Scientist: The target is a HEPN domain protein from the TACK group.

Target sequence: MSLDKVRSLLNQAEDIKVACYDKCISSSYFSCRMMVEIFLRSMGIGQLPRRDDKLANLLRNQGLREEADTLLFLYDMRKKADYGWSIAGKEEAEESLKAAKSLISSISGRMKLKLI

Starting binder sequence: MSLKEQLFQSLEEQKEIVKNSVTPKYADQGEILVIAIDILIEVLKLMPDDPDVLNEFREEVMEVYAGVMAFAKANEEAANQ

Computed backbone of the complex, before any changes:
Amino acid sequence: MSLDKVRSLLNQAEDIKVACYDKCISSSYFSCRMMVEIFLRSMGIGQLPRRDDKLANLLRNQGLREEADTLLFLYDMRKKADYGWSIAGKEEAEESLKAAKSLISSISGRMKLKLI
Amino acid sequence: MSLKEQLFQSLEEQKEIVKNSVTPKYADQGEILVIAIDILIEVLKLMPDDPDVLNEFREEVMEVYAGVMAFAKANEEAANQ
Repeated sequence: MSLDKVRSLLNQAEDIKVACYDKCISSSYFSCRMMVEIFLRSMGIGQLPRRDDKLANLLRNQGLREEADTLLFLYDMRKKADYGWSIAGKEEAEESLKAAKSLISSISGRMKLKLI
Repeated sequence: MSLKEQLFQSLEEQKEIVKNSVTPKYADQGEILVIAIDILIEVLKLMPDDPDVLNEFREEVMEVYAGVMAFAKANEEAANQ
């Protein structure tokens, strides 16, 4: 059994704990990214930038500073999980889910006010 | 069945897989995974019926499904120990 094979098997046993938390972090970011795009298109902005910093600036231009900060926070959390800069745990996953719920609730509420 | 209805059905099925497979060893991971799926369901409720948007969302649903299946496999192994 090669050393690389042994390392892979050990990483699989630990990765199941990390994969659940990392997936929750990436899903939190994706959910918020999608909500932001839906909102900005509903405001008549048809061509949206791919870069998160530019998307966040569009949110700030709409008076959604806290939501812009949340999007960039979640983007950073996803990047750290993707590049292995840190091992995501339960606390990081809960923080990401809480931030995502807050952003989605805020944007959903603003969309309802617009429709009235 | 529309794509949006198919995605709702997939996300609800994924929640059931998590709930039916979870063991005490991974209870915290199961709880967090259900919350993440519920967030996706809430986003889907607000989505326009636009194939381009829905197909992008489907890619995420399939990535979450892969995570759910890995979760279920780990719990099956834990249950057999």

Colleague: Every structure here is a computed model of target and binder, so the binding outcomes are predictions too, rather than measurements.

Scientist: Binder V53 grazes target M34, and binder E60 rests on target F30. Would V53M+E60L tighten or loosen the grip on the target?

Colleague: Tighten it, by prediction, making this mutant the best design so far. M53 reaches target I38, L60 lies against target S27 and F30, and binder F57 shifts from target F30 to M34. More nonpolar contact along the binder's third helix may help, though neither mutation can take the credit alone.

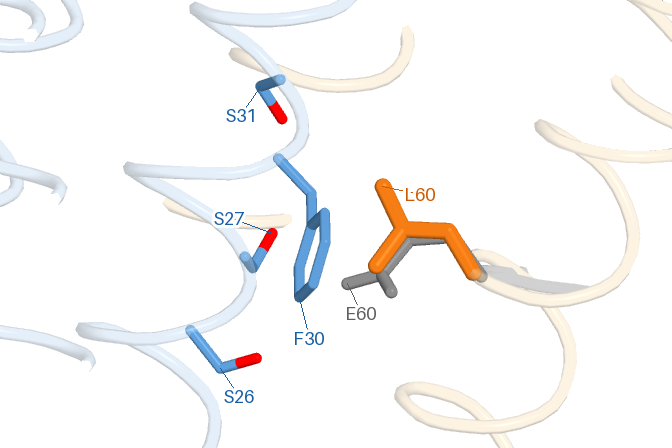
Binder E60L beside target S27 and F30, with the old side chain gray, the new one orange and target residues blue. In every panel, a dashed line is a polar contact in that particular model; a bond that most other predictions lack is treated as absent in the text.

Scientist: Y26, in a binder loop, leans on target I16. Summarise the binding consequence of Y26N.

Colleague: Reduced binding is predicted, so Y26 stays. Asparagine makes no lasting contact with the target. Although binder I35 picks up target K101, that apparently cannot replace an aromatic ring covering a nonpolar side chain.

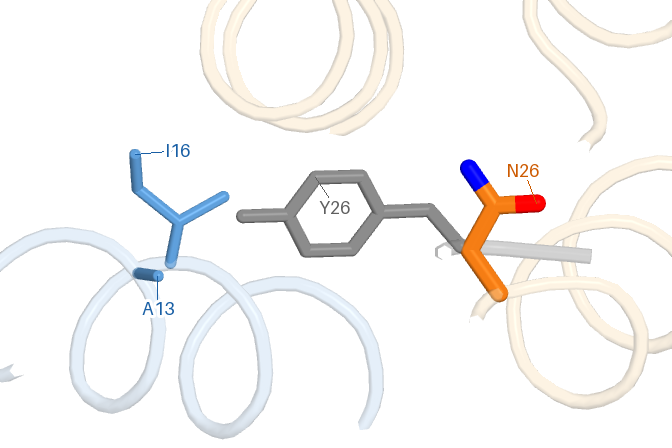
Binder Y26N with target A13 and I16.

Scientist: The binder's last residue, Q81, only brushes target L9. Gain, loss or no change from Q81I?

Colleague: No real change in predicted binding, and the mutation is left behind. Isoleucine finds no stable partner, probably because the chain end is too peripheral to bury it.

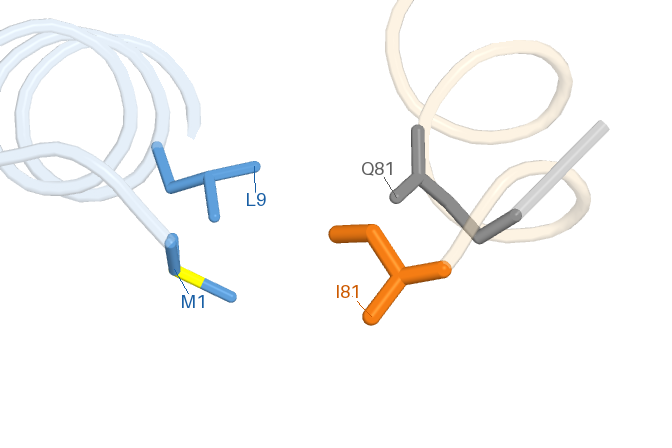
Binder Q81I with target M1 and L9.

Scientist: Binder loop residue D50 forms a salt bridge with target R41. Would D50E tighten or loosen the grip?

Colleague: Neither, the models suggest, so D50 remains. Glutamate makes the same salt bridge. The loop and the flexible arginine can presumably absorb the extra length.

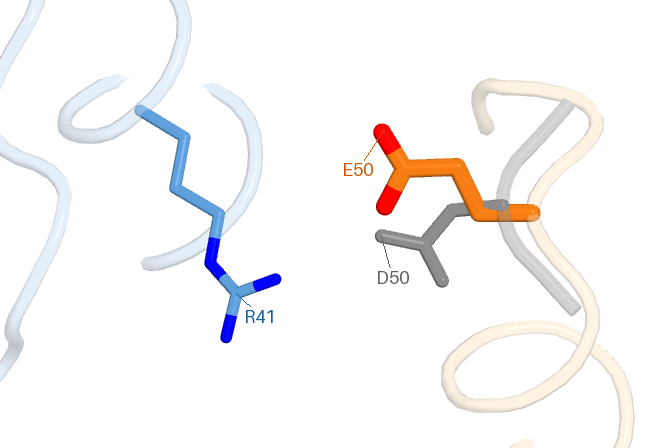
Binder D50E with target R41.

Scientist: Binder L33 touches target C20, binder I35 touches target L97, and binder E77 hydrogen-bonds to target Q12. What does L33V+I35M+E77Y do to binding?

Colleague: It reduces predicted binding and is dropped. V33 and M35 keep the same partners, but Y77 only skims target Q12, and binder I39 loses target K101. The missing hydrogen bond or disturbed packing could be responsible.

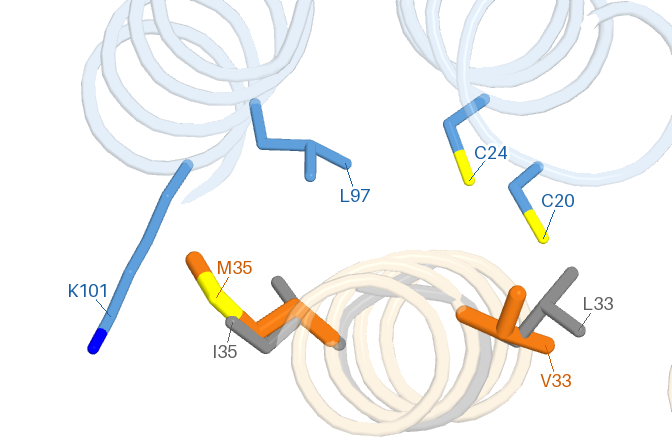
Binder L33V+I35M with target C20, C24, L97 and K101.

Scientist: I32, in the binder's second helix, sits among target Y21, C24, E94 and L97. Gain, loss or no change from I32L?

Colleague: A predicted gain, and L32 joins the best design so far. It keeps target Y21, E94 and L97 while giving up C24, so the contacts alone don't explain the result. Leucine may suit the helix better because, unlike isoleucine, it does not branch next to the backbone.

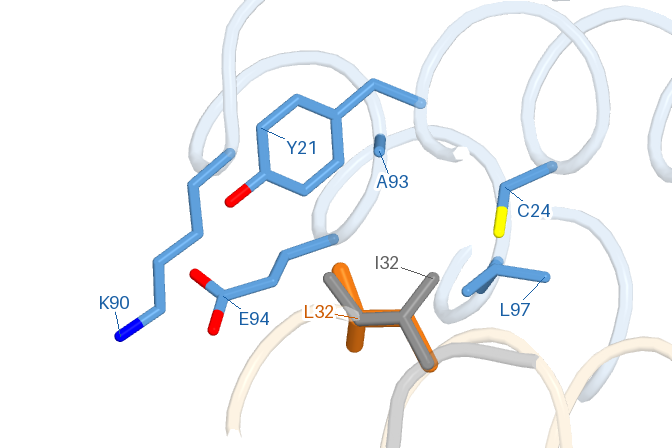
Binder I32L with target Y21, C24, E94 and L97.

Scientist: Further along that helix, I39 lies against target L97 and K101. Would I39T tighten or loosen the grip?

Colleague: Loosen it, in the models, so I39 stays. Threonine only grazes target S31, K101 and I104. Being smaller and polar, it probably makes a poorer partner for a leucine and the hydrocarbon stem of a lysine.

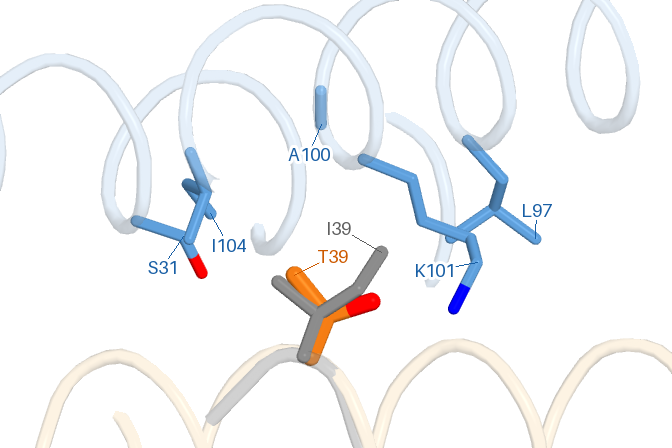
Binder I39T with target S31, L97, K101 and I104.

Scientist: Binder L32 contacts target Y21, E94 and L97, and binder I35 shares that L97. Summarise the binding consequence of L32D+I35E.

Colleague: Predicted binding is essentially unaltered, and the mutant is set aside. Both acids still touch target L97, but D32 loses target Y21 and sits near the like charge of target E94. That looks unfavorable, and the contacts don't explain the tolerance.

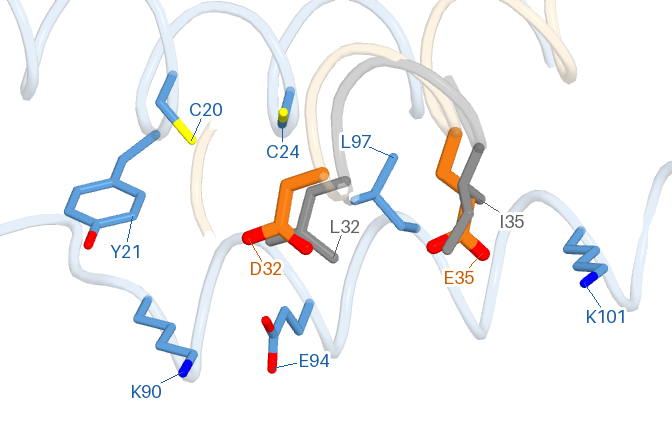
Binder L32D+I35E with target Y21, E94 and L97.

Scientist: Binder Q29 meets target K17, C20 and Y21, binder L33 meets target C20, and binder I39 meets target L97 and K101. Gain, loss or no change from Q29F+L33T+I39L?

Colleague: A large predicted loss, so none is kept. F29 retains those partners, T33 barely reaches target C20 and C24, and L39 trades target L97 for I104. Binder L60 and F71 also lose target S27 and C20, respectively. Packing seems disturbed across both helices, with no single mutation clearly to blame.

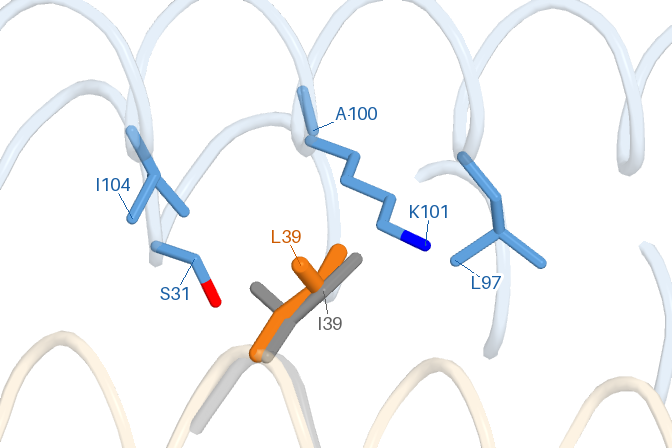
Binder I39L with target L97, K101 and I104.

Scientist: V43, in the binder's second helix, nestles against target S31 and I104. Would V43W tighten or loosen the grip?

Colleague: Loosen it greatly, by prediction, and V43 stays. The mutant has no reliable modelled placement on the target, so its contacts cannot be read. Tryptophan is probably too bulky for the space valine occupies.

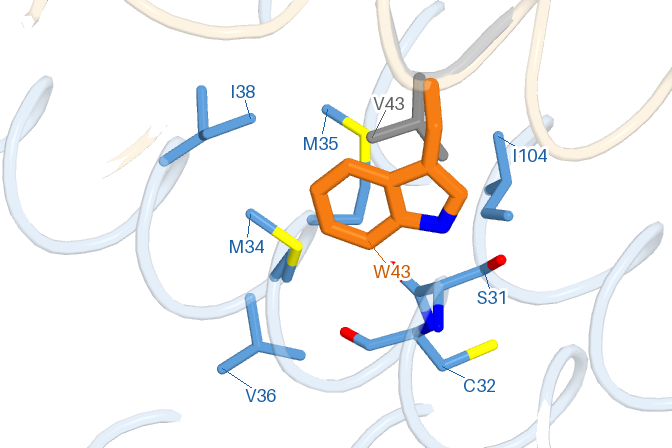
Binder V43W, laid onto the earlier design's pose, with target S31, M34, M35 and I104.

Scientist: Binder D28 forms a salt bridge with target K90, binder L32 touches target Y21, E94 and L97, and binder F57 touches target M34. How does D28I+L32F+F57H affect binding?

Colleague: Computed binding is about the same, so nothing carries forward. I28 touches target K90 without the charge pairing, and H57 only brushes target M34. F32 adds target K90 and A93, while binder I35, I39 and V43 also pick up contacts. Gains and losses may cancel.

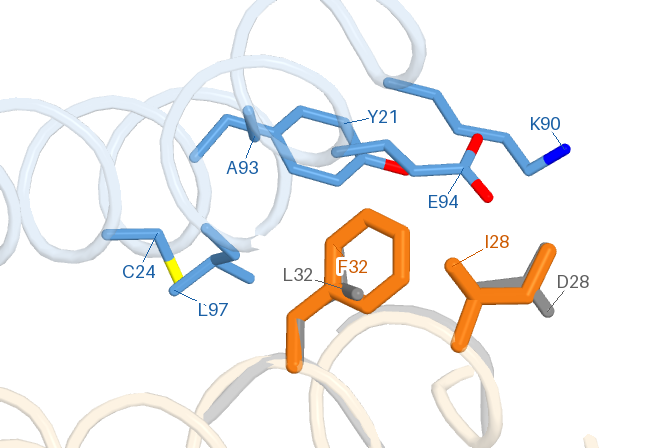
Binder D28I+L32F with target Y21, K90, A93, E94 and L97.

Scientist: Binder L40 lightly touches target S31, and binder loop residue P48 rests on target I38. Gain, loss or no change from L40Y+P48A?

Colleague: A large loss is predicted, and both are discarded. Y40 presses on target S27 and S31, while A48 loses steady contact. Binder A36 gains target C24, but binder I39 and L60 lose target L97 and S27, respectively. Tyrosine may crowd the interface, or removing proline may relax a useful loop shape.

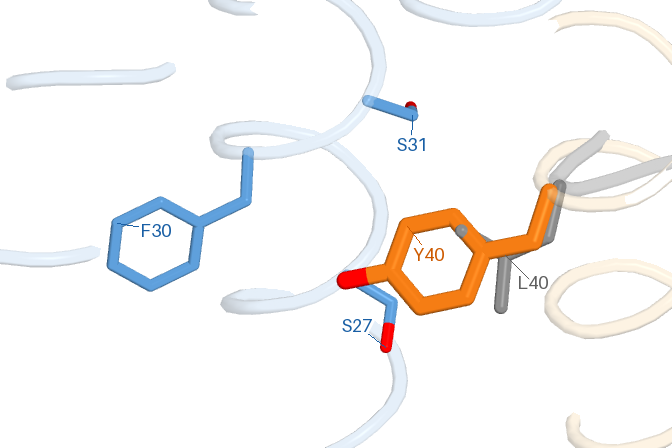
Binder L40Y with target S27, F30 and S31.

Scientist: With binder Q29 against target K17, C20 and Y21, and binder L40 skimming target S31, would Q29R+L40V tighten or loosen the grip?

Colleague: Likely neither, according to the models, so the best design so far stands. R29 keeps target C20 and Y21 but loses K17, and V40 still skims target S31. Arginine's long stem may substitute for glutamine's.

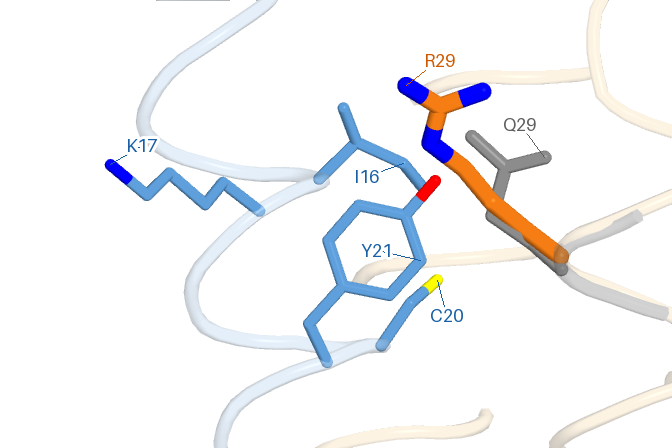
Binder Q29R with target K17, C20 and Y21.

Scientist: Binder D28 and E63 form salt bridges with target K90 and K23, respectively, and binder V43 contacts target S31 and I104. Summarise the binding consequence of D28S+V43Q+E63A.

Colleague: Sharply reduced binding is predicted, and the mutant is dropped. No dependable bound arrangement emerges. Both acids are gone, and a longer, polar side chain replaces valine. Given V43W, position 43 is a suspect, but the lost charges may matter too.

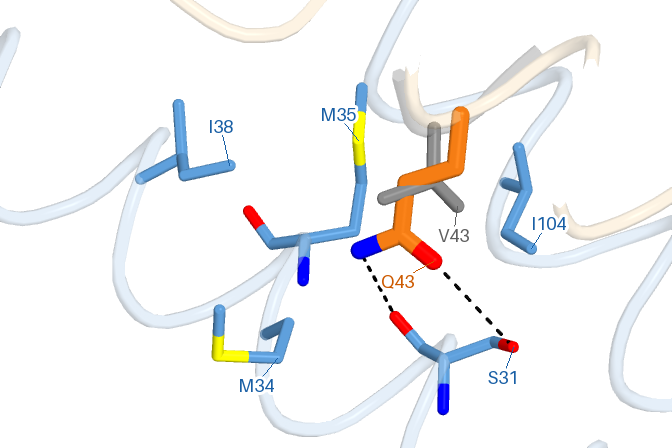
Binder V43Q with target S31, M34, M35 and I104.

Scientist: Binder loop residue M47 lies across target M34 and I38, and binder F57 also touches that M34. Gain, loss or no change from M47L+F57V?

Colleague: A large computed loss, so both original residues stay. L47 scarcely reaches either partner, although V57 keeps target M34. Binder V43 shifts from target I104 to M34 and M35. Methionine's flexible reach may be important here, but the smaller residue at 57 could contribute.

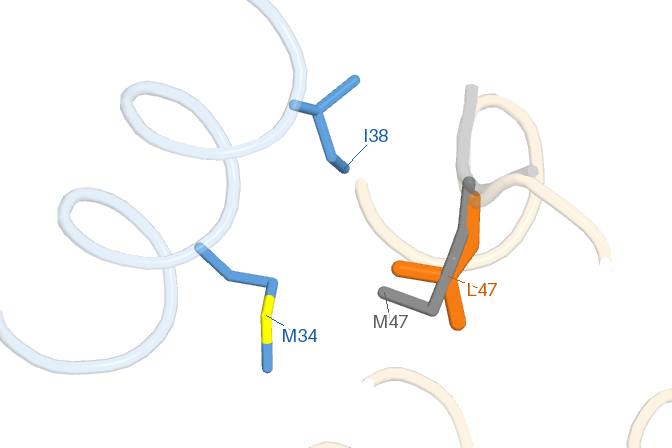
Binder M47L with target M34 and I38.

Scientist: Binder L32 sits against target Y21, E94 and L97. Would L32Y tighten or loosen the grip?

Colleague: Neither is expected, and L32 remains. Tyrosine adds target K90 and a hydrogen bond to target E94. Elsewhere, binder I35 and V43 gain contacts, while binder Y26 loses target I16 and binder I39 loses target L97. The ring seems to redistribute contact without a net benefit.

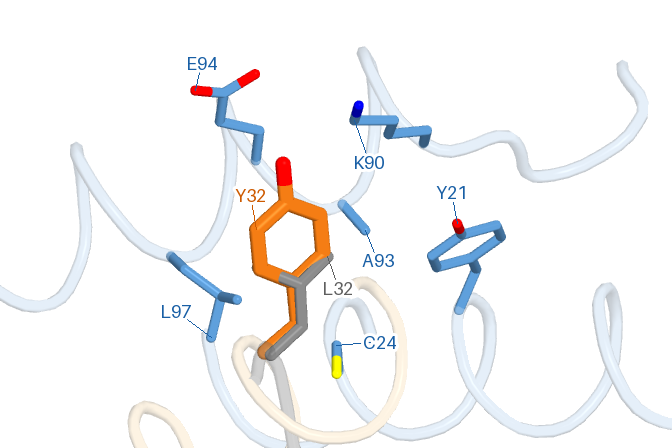
Binder L32Y with target Y21, K90, E94 and L97.

Scientist: Binder E42 grazes target I104, binder L46 touches target M35 and S108, and binder L60 touches target S27 and F30. What is the binding consequence of E42T+L46F+L60E?

Colleague: Enhanced binding is predicted, and this becomes the best design so far. T42 still grazes target I104, while F46 keeps the old partners and extends to target M111 and K112. The restored E60 rests on target F30, forms a salt bridge with target K23 and hydrogen-bonds to target S27. Among other shifts, binder Q29 gains a hydrogen bond to target Y21. Broader aromatic packing and polar pairing could both help. Reversing E60L here also hints that V53M drove the earlier gain, though no mutant isolates it.

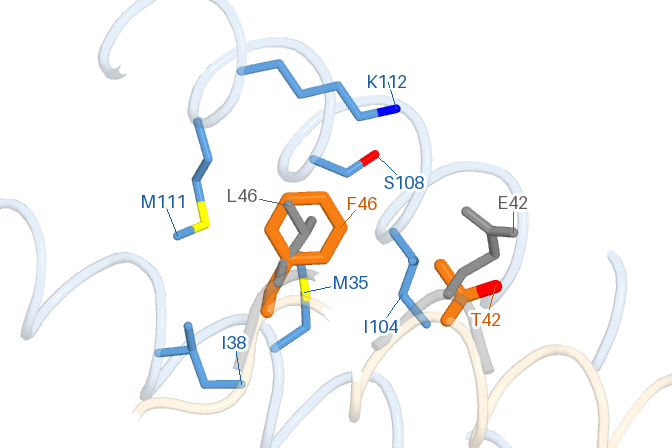
Binder E42T+L46F with target M35, I104, S108, M111 and K112.

Scientist: Binder L32 still meets target Y21, E94 and L97, and binder F71 covers target C20. Gain, loss or no change from L32F+F71V?

Colleague: No appreciable change is predicted, so neither is adopted. F32 adds target K90 and A93, V71 keeps target C20, and binder L33 now touches that cysteine too. Again, extra contact from a ring at 32 brings no evident benefit, although shrinking 71 could mask one.

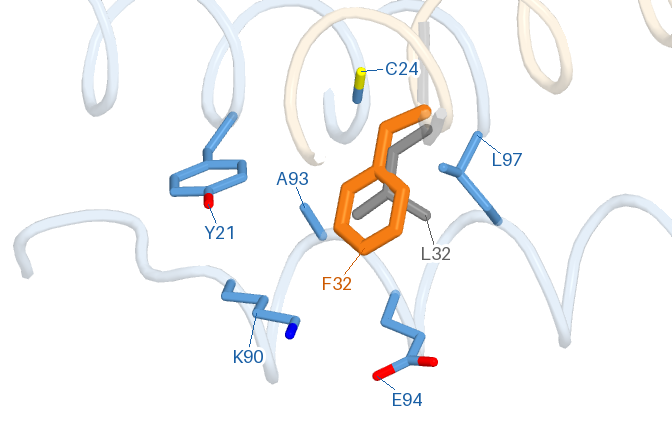
Binder L32F with target Y21, K90, A93, E94 and L97.

Scientist: In the best design so far, binder L33 rests on target C24. Would L33M tighten or loosen the grip?

Colleague: Neither, by prediction, so L33 stays. Methionine contacts target C20 instead, plausibly an even exchange of one nonpolar contact for another.

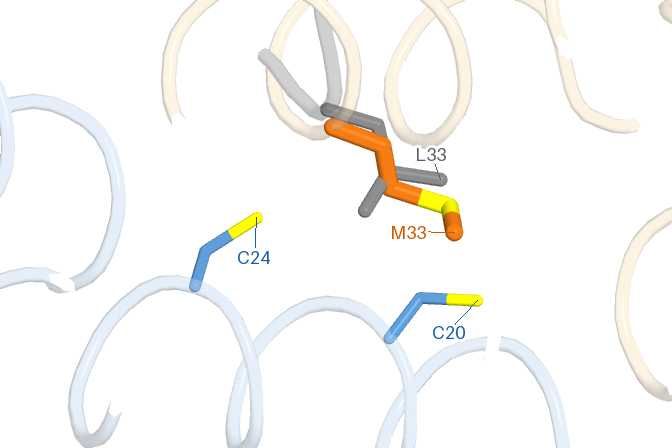
Binder L33M with target C20 and C24.

Scientist: Which design ranks highest overall?

Colleague: The one carrying I32L+E42T+L46F+V53M, with binder position 60 back at its starting glutamate. Its predicted binding is far better than the starting design's, and its interface is modelled with confidence.

Final binder sequence: MSLKEQLFQSLEEQKEIVKNSVTPKYADQGELLVIAIDILITVLKFMPDDPDMLNEFREEVMEVYAGVMAFAKANEEAANQ

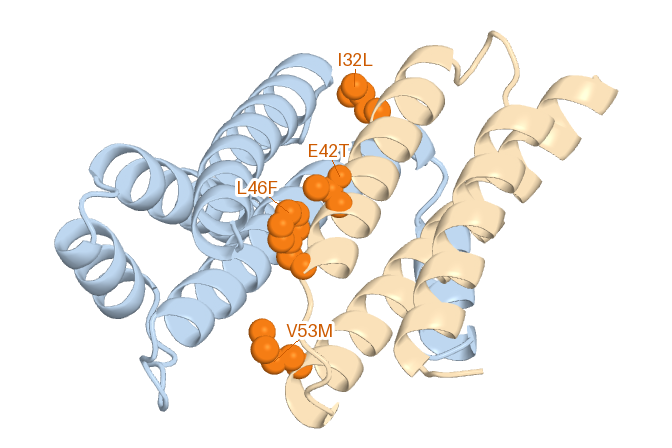
The whole final complex, with the target pale blue, the binder pale orange and side chains that differ from the start as orange spheres.

Scientist: What does this target want from a binder?

Colleague: The predictions favor closely fitted nonpolar side chains along the binder's second helix and the stretch beyond it. That means isoleucine at 39 against target K101, and a small valine at 43 among target S31, M34, M35 and I104. With support only from combined mutations, they also favor binder F46 reaching target M111 and K112, and binder M47, P48 and M53 around target I38.

At the other end, they favor binder Y26 over target I16, and leucine rather than isoleucine at binder position 32, which otherwise tolerates varied chemistry. The top design also pairs binder acids with target bases: D28 with K90, D50 with R41, and E60 and E63 with K23, although no pair is shown to be essential alone.

The predictions argue against bulk at binder position 43 and small polar residues at 26 or 39. More tentatively, since other mutations accompany them, they disfavor glutamine at 43, tyrosine at 40 and leucine at 47.